Mutating a minibinder against molybdopterin synthase

The surface covered by the binder lay mostly toward the C-terminal end of bacterial molybdopterin synthase catalytic subunit 1, where a helix bearing charged side chains runs into a strand and a tail rich in aromatic and aliphatic residues. The binder was an 87-residue miniprotein built from strands and loops. All structures and binding effects described here were computed, and none was measured in an experiment.

Target sequence: MEPLVDVRETPLSLDEVYDAVTDPTAGGIVLFVGTVRDHDGGKGVTALGYESHPTAVARLRAVVDEVAREPGVVRLAAVHRTGELRIGDRAVVVAVSAAHRAEAFAACRLLIDRLKDEVPIWKHQEFVDGEAVWV

Starting binder sequence: DDNYREGTATVRLFNENGEKIAKYEVNIRWSKYRGTLVTIRDKRLKGVEKIVLVVRTDGSIAAKVIKKKGEKRPFYVKVFRNDEDDF

Backbone model:
């Protein structure tokens, strides 16, 4: 079955991601949920924007397909939210199912690390002329 | 003097096709009174003059790609403090 991979502007569902990785042969499921914290947009900011390159979903799918080849992995899912998020909103949900819990943890860690490293999704950044601001 | 906080930040550069073309890890410092400006110059990059990273007094971080004159291709930069765990 094709993995659940998506980049979307709507709220992320934990049940959707969990259901996408259940399998009769998998006894362990690991989910990672990344949420917006009260300081991710800066002090006193209640919202955080996530932006993506148009190729982000294809890049995420490529990462998921590669991690799917890790030892013991049964199913994977990865969804990332874009647009304006508020404190506490889920920005990313990933999951891995495996027959063995050590393999589920290892692959889930690899999946989120590679997502962060390779997928062109980032927090919206406002850059003020740093030379004037810092002095 | 006030205590500075120290850490590292990761900077990722993407080309117009969304491909990662560079990764940098840099030292950063900041305090409630003073942020930090870091400049990255990489001669191996075509079309990029420098990447400028700011760490503000509240610990927020941002980066910008400064292109060489005449460069029309867009570049995208992703930056985060390595002590942040929002993934």
């Amino acid at each position: 079955m094709e993995p659940l991979v998506d980049v979307r502007e709507t709220p992320l569902s934990l049940d959707e991601v969990y259901d996408a990785v259940t399998d009769p042969t998998a006894g362990g499921i690991v989910l990672f949920v990344g949420t917006v914290r009260d300081h991710d947009g800066g002090k006193g900011v209640t919202a955080l924007g996530y932006e993506s390159h148009p190729t982000a979903v294809a890049r995420l799918r490529a990462v998921v397909d590669e991690v799917a080849r890790e030892p013991g992995v049964v199913r994977l899912a990865a969804v990332h939210r874009t647009g304006e998020l508020r404190i506490g909103d889920r920005a990313v949900v990933v999951a891995v199912s495996a027959a063995h819990r050590a393999e589920a943890f290892a692959a889930c860690r690899l999946l989120i690390d590679r997502l962060k490293d390779e997928v062109p999704i980032w927090k919206h950044q406002e850059f003020v002329d740093g030379e004037a601001v810092w002095v | 003097d006030d205590n500075y906080r120290e850490g590292t930040a990761t900077v990722r550069l993407f080309n117009e096709n969304g491909e990662k073309i560079a990764k940098y890890e840099v030292n950063i410092r900041w305090s409630k009174y003073r942020g930090t400006l870091v400049t990255i110059r990489d001669k191996r990059l075509k079309g990029v003059e420098k990447i400028v990273l700011v760490v503000r007094t509240d610990g927020s971080i941002a980066a910008k790609v400064i292109k060489k004159k005449g460069e029309k291709r867009p570049f995208y930069v992703k930056v985060f403090r390595n002590d942040e765990d929002d993934f």

In the starting model, binder R12, K20 and K23 formed salt bridges with target D117, while binder V52, V54 and K64 gathered around target F127. A script chose the mutations and applied each set to the running best. Below, residues belong to the binder unless assigned to the target.

Round 1 tested E19T/K78L. E19 had formed a salt bridge with target R59, and K78, on strand 6, had hydrogen-bonded to the target backbone at K116, V119 and I121. Predicted binding was weaker. The binder shifted, leaving L78 against target P120 and W122, and T19 only grazing its former partner. Leucine's side chain cannot donate hydrogen bonds, and although R12 took over those backbone sites, this apparently did not compensate.

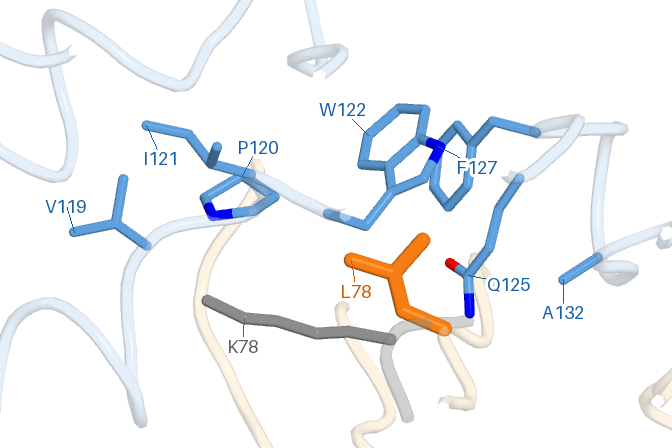
K78L near target V119, P120, I121 and W122, with the old side chain gray, the new one orange and target residues blue. Each close-up shows one of several predicted models, with close polar atoms joined by dashes; a bond that most other predictions lack is treated as absent in the text.

Round 2 introduced R56A/A63V/K78E. Besides the K78 bonds, these positions had supplied hydrogen bonds from R56 to the backbone of target E126 and from the A63 backbone to target Q125. Computed binding went down. In a shifted pose, A56 lost contact, V63 kept little, and E78 lay against target W122 and Q125. Glutamate is a poor partner for backbone carbonyls, which plausibly contributed.

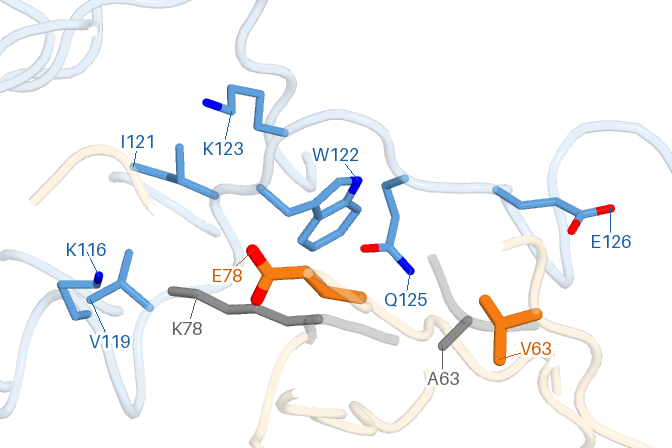
K78E and A63V with target K116, I121, W122 and Q125.

Round 3 combined T36L/D58S/F87Q. T36 had no lasting contact, loop residue D58 had hydrogen-bonded to the backbone of target K43, and the terminal F87 had rested on target Y50 and V92. The set was predicted to be strongly deleterious. No reliable pose emerged, so a cost from putting polar glutamine on a hydrophobic patch remained conjecture.

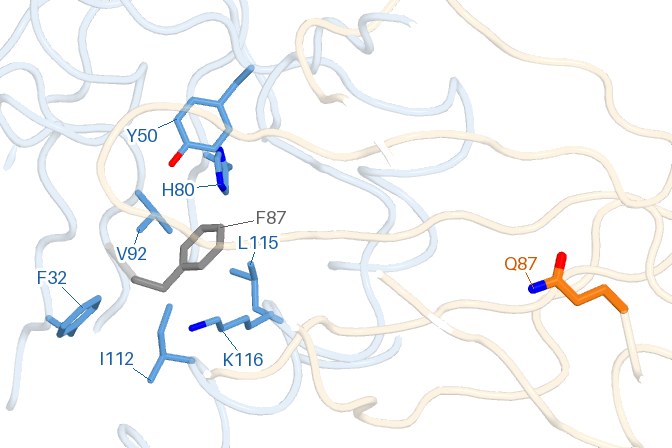
The site of F87Q, with target F32, Y50, V92 and I112.

In round 4, G35W/K64W changed a loop glycine that had no stable partner and a strand 5 lysine that had lain against target F127. Computed binding fell sharply, and the binder could not be placed with confidence. Either bulky indole might have crowded the interface or strained the fold.

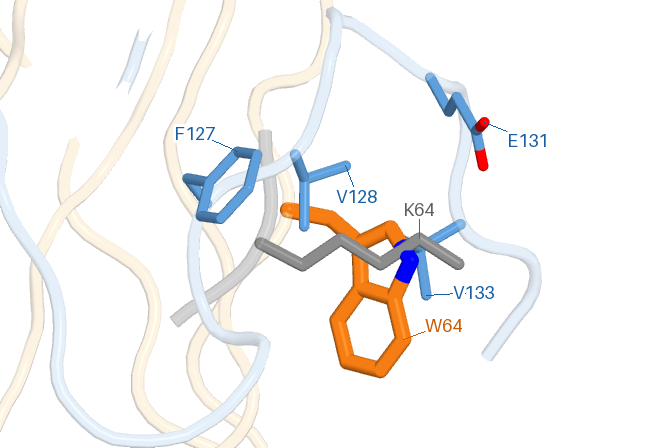
K64W with target F127, V128, E131 and V133.

Round 5 tried F14T/D58L. F14, on strand 1, had covered target E118, V119 and P120, and D58 had contacted target K43. Predicted binding was much weaker, with no dependable model of the complex. Threonine offers less nonpolar surface than phenylalanine, and leucine lacks aspartate's hydrogen-bonding group, so either could have been responsible.

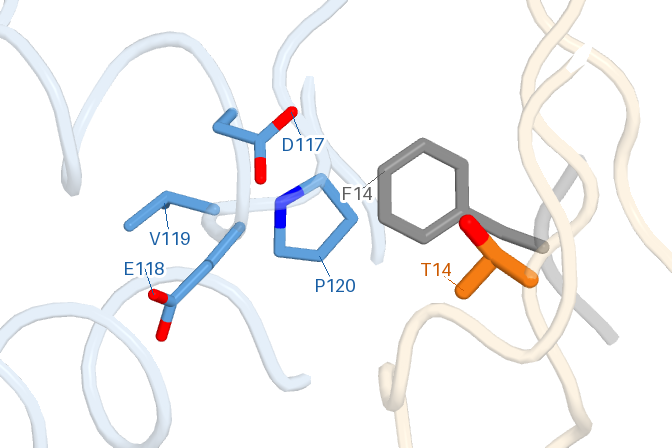
F14T with target E118, V119 and P120.

Round 6 brought F14Y/E19Y/Y76W. F14 had covered the patch around target P120, E19 had paired with target R59, and Y76 had leaned on target H53 and W122. The combination was expected to hurt considerably. Y19 hydrogen-bonded to target R59 and W76 kept the same neighbors, but Y14 retained only target P120, and the shifted pose parted V52 and V54 from target F127. The larger side chains may have fitted only at the expense of packing elsewhere.

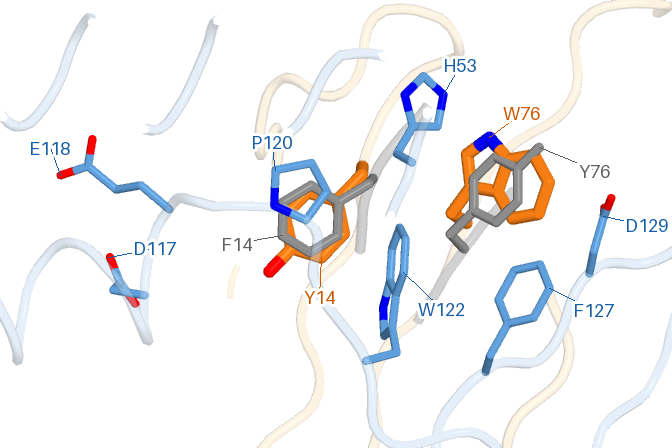
F14Y and Y76W with target H53, E118, P120 and W122.

Round 7 paired two loop mutations, N17Y/D58S. The N17 backbone had hydrogen-bonded to target T55 and R59, and D58 to the backbone of target K43. Computed binding dropped steeply and the pose became uncertain. Every replacement of D58 had now accompanied a large loss, suggesting a role for the aspartate, though it was never changed alone.

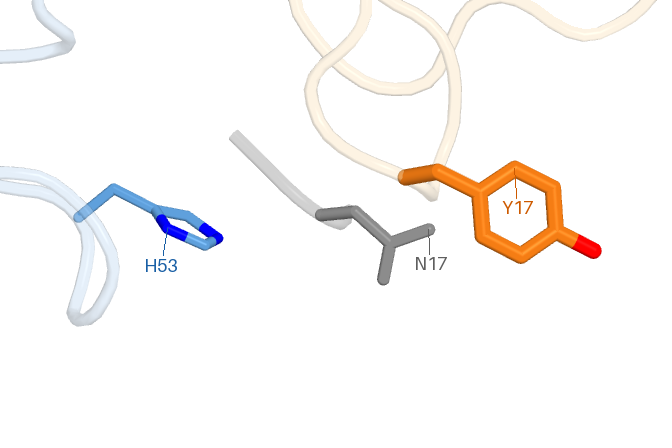
The site of N17Y, with target H53.

Round 8 made V55T/D85T. V55, on strand 4, had no persistent contact, and D85 had only brushed target R37. These mutations were predicted to be deleterious. T55 stayed off the interface, T85 grazed target K116, and V77 lost its backbone hydrogen bond to target Q125. The contacts of the mutated residues did little to explain the result.

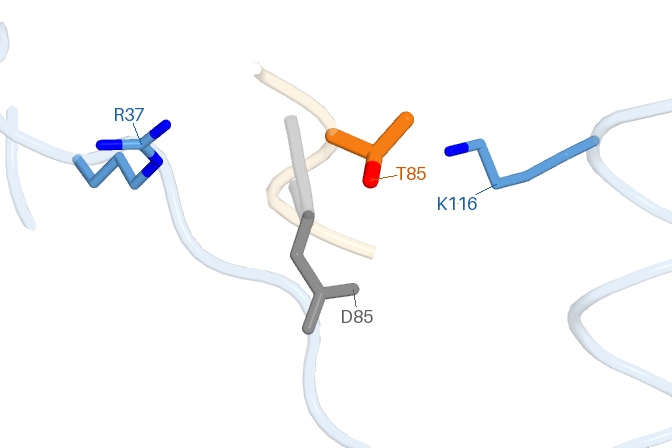
D85T with target R37 and K116.

Round 9 examined G18V/L37Y/D86Q. The G18 backbone had hydrogen-bonded to target H53 and R59, L37 had sat against target W134, and D86 had lightly touched target R37 and K116. Predicted binding was far weaker, and no trustworthy pose was found. One possibility is that the loop needed a backbone conformation easy for glycine but difficult for branched valine.

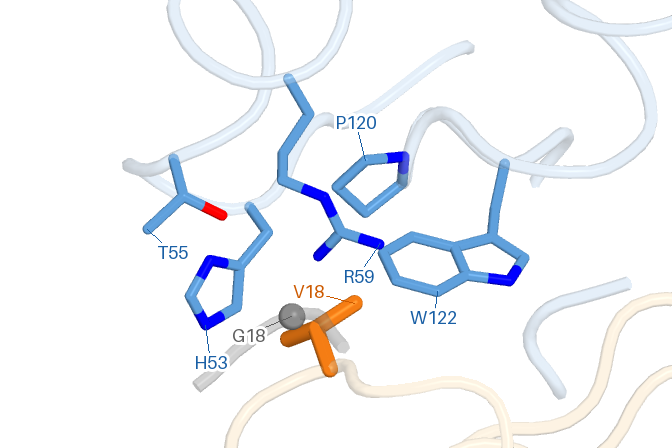
G18V with target H53, T55 and R59.

In round 10, K20I/F87E altered a lysine paired with target D117 and the ring resting on target Y50 and V92. The pair was expected to hurt badly. The complex was too uncertain to interpret, but removing a salt bridge and bringing a charge to a nonpolar patch were both plausible costs.

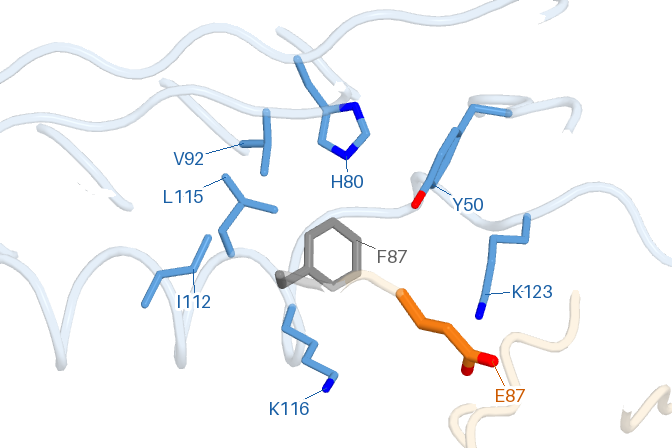
The site of F87E, with target Y50, V92, I112 and K116.

Round 11 tested F14V/T57V/Y76L. F14 had contacted target E118 through P120, Y76 had met target H53 and W122, and T57 had no regular partner. Computed binding went far down, leaving no credible pose. The smaller aliphatic side chains may have been unable to cover the surface that the rings had occupied.

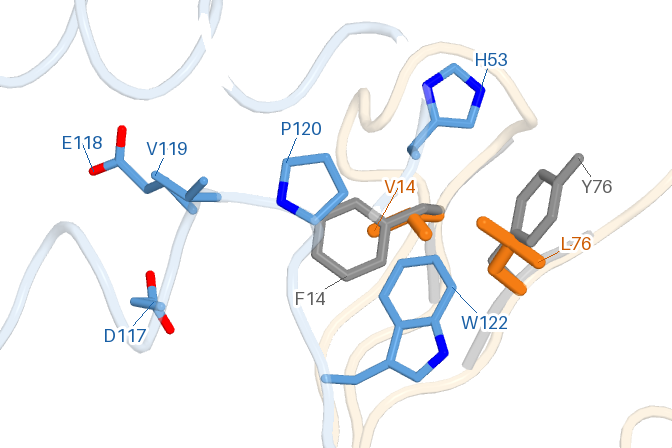
The sites of F14V and Y76L, with target H53, V119, P120 and W122.

Round 12 applied E19F/D83G, still to the starting design. E19 had made the salt bridge to target R59, while D83, in the binder's tail, had no lasting contact. Predicted binding was stronger, and this became the running best. F19 lay against target R59, and farther away G35 gained a backbone hydrogen bond to target V133, T36 met target V135 and L37 met target A132. Some hydrogen bonds to target R59 and D117 disappeared. An aromatic ring can pack well on arginine, and glycine may have loosened the tail, but their contributions could not be separated.

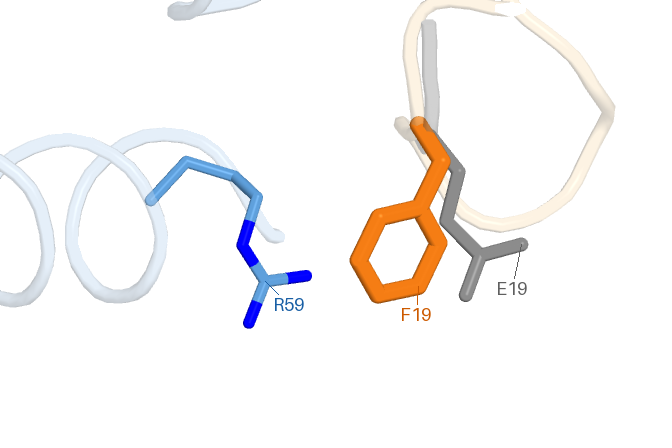
E19F with target R59.

Round 13 added R5K/R56M to that design. R5 had been off the interface, whereas R56 had hydrogen-bonded to the target backbone at E126 and V128. Computed binding declined. K5 remained uninvolved, M56 only skimmed target V128, and the recently gained G35 and T36 contacts vanished. Methionine lacks arginine's hydrogen-bond donors, which was the likeliest cause.

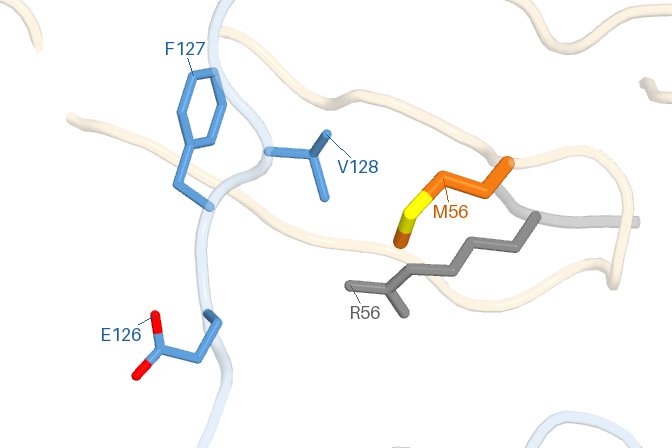
R56M with target E126, F127 and V128.

Round 14 tried G35I/A63H. G35 had bonded backbone to backbone with target V133, and A63 had lightly touched target Q125 and F127. The mutations were predicted to be highly deleterious. The binder moved, with I35 resting on target V133 without the hydrogen bond and H63 making little contact. Together with rounds 2 and 4, this suggested limited room at one or both positions.

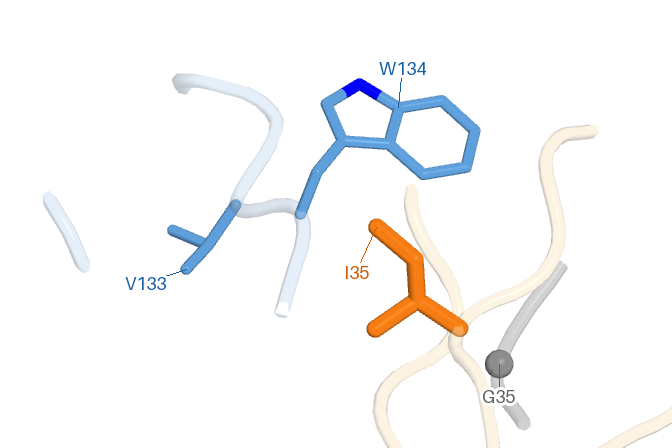
G35I with target V133 and W134.

Round 15 introduced R41K/F80N/E84D. R41 had no stable partner, F80 had lain against target K116, and E84 had paired with target R37 while sitting near the like charge of target D40. Computed binding went up, and all three mutations were carried forward. Neither K41 nor N80 made lasting contact, but D84 hydrogen-bonded to target H39 and D86 to target Y50. New salt bridges joined D85 to target K116 and R56 to target E131, although G35 lost its backbone bond. The shorter acid may have eased repulsion, and removing the ring may have let the tail settle around target K116. Neither effect was isolated.

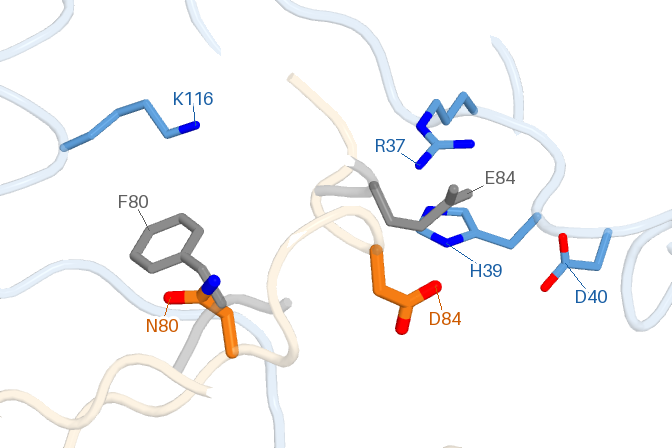
E84D and F80N with target R37, H39, D40 and K116.

Round 16 made L37F/V54K/R56Y. In the new running best, L37 had touched target A132 and V135, V54 had touched target F127, and R56 had engaged target E126 and E131. Predicted binding was weaker. F37 made only glancing contact, K54 stayed on target F127, and Y56 hydrogen-bonded to the target backbone but could not form the salt bridge. That loss, looser packing at position 37 and lost bonds along the binder's tail may all have contributed.

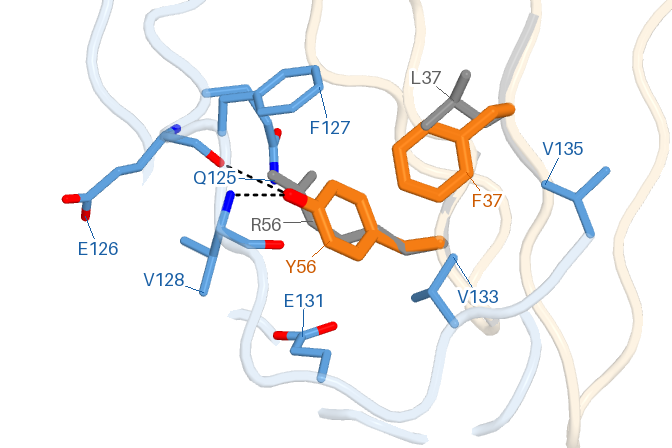
R56Y and L37F with target E126, F127, E131 and V135.

Round 17 tested F14L/R34Q/L37A. F14 had spanned target E118 through P120, R34 had no regular contact, and L37 had met target A132 and V135. The set was expected to hurt greatly. L14 now touched target P120 and W122, A37 touched target W134, and Q34 remained free. Shrinking two hydrophobic side chains probably gave a poorer fit despite the new neighbors.

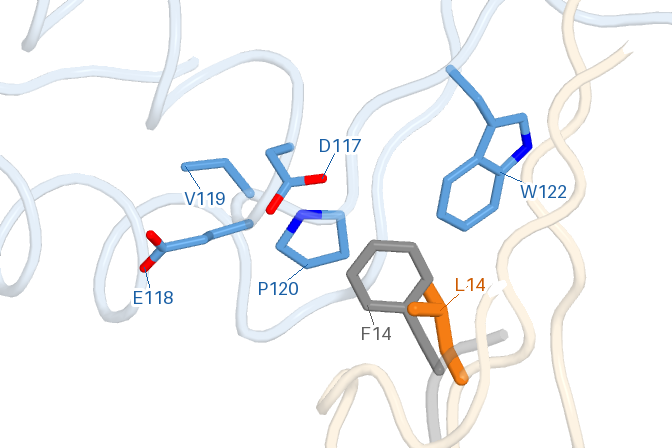
F14L with target E118, V119, P120 and W122.

The best design overall came from round 15 and carried E19F/R41K/F80N/D83G/E84D. Its predicted binding was much stronger than that of the start, and its interface was modeled with confidence.

Final binder sequence: DDNYREGTATVRLFNENGFKIAKYEVNIRWSKYRGTLVTIKDKRLKGVEKIVLVVRTDGSIAAKVIKKKGEKRPFYVKVNRNGDDDF

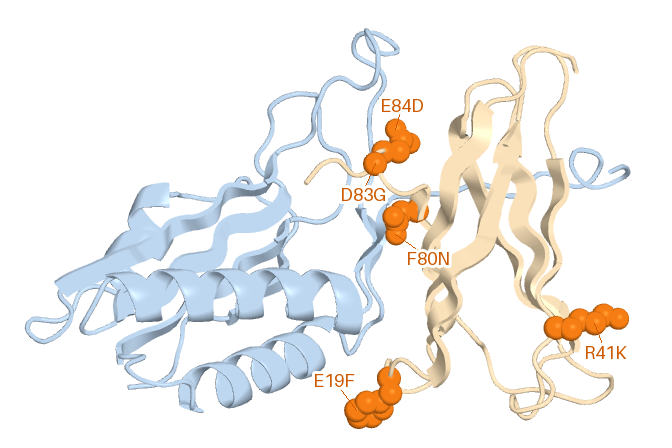
The final complex, with the target pale blue, the binder pale orange and side chains that differ from the start as orange spheres.

Because mutations always came in groups, preferences at single positions are inferences. The predictions favored phenylalanine at binder position 14 over target E118 through P120, Y76 against target H53 and W122, and F19 on target R59. They also favored leucine at position 37 beside target A132 and V135, and nonpolar packing from V52, V54, A62 and the K64 side chain around target F127. The preferred polar contacts were R12, K20 and K23 around target D117, K78 donating hydrogen bonds to the target backbone, R56 reaching target E126 and E131, and aspartate at position 58 beside target K43.

In the binder's tail, the models favored glycine at 83 followed by aspartates at 84 to 86, facing target R37, H39, K116 and K123, with F87 nestled among target F32, V92 and I112. They argued against polar replacements for F87, either shrinking or enlarging F14 and Y76, removing the positive charge at 56 or 78, and adding bulk at G18, G35 or A63.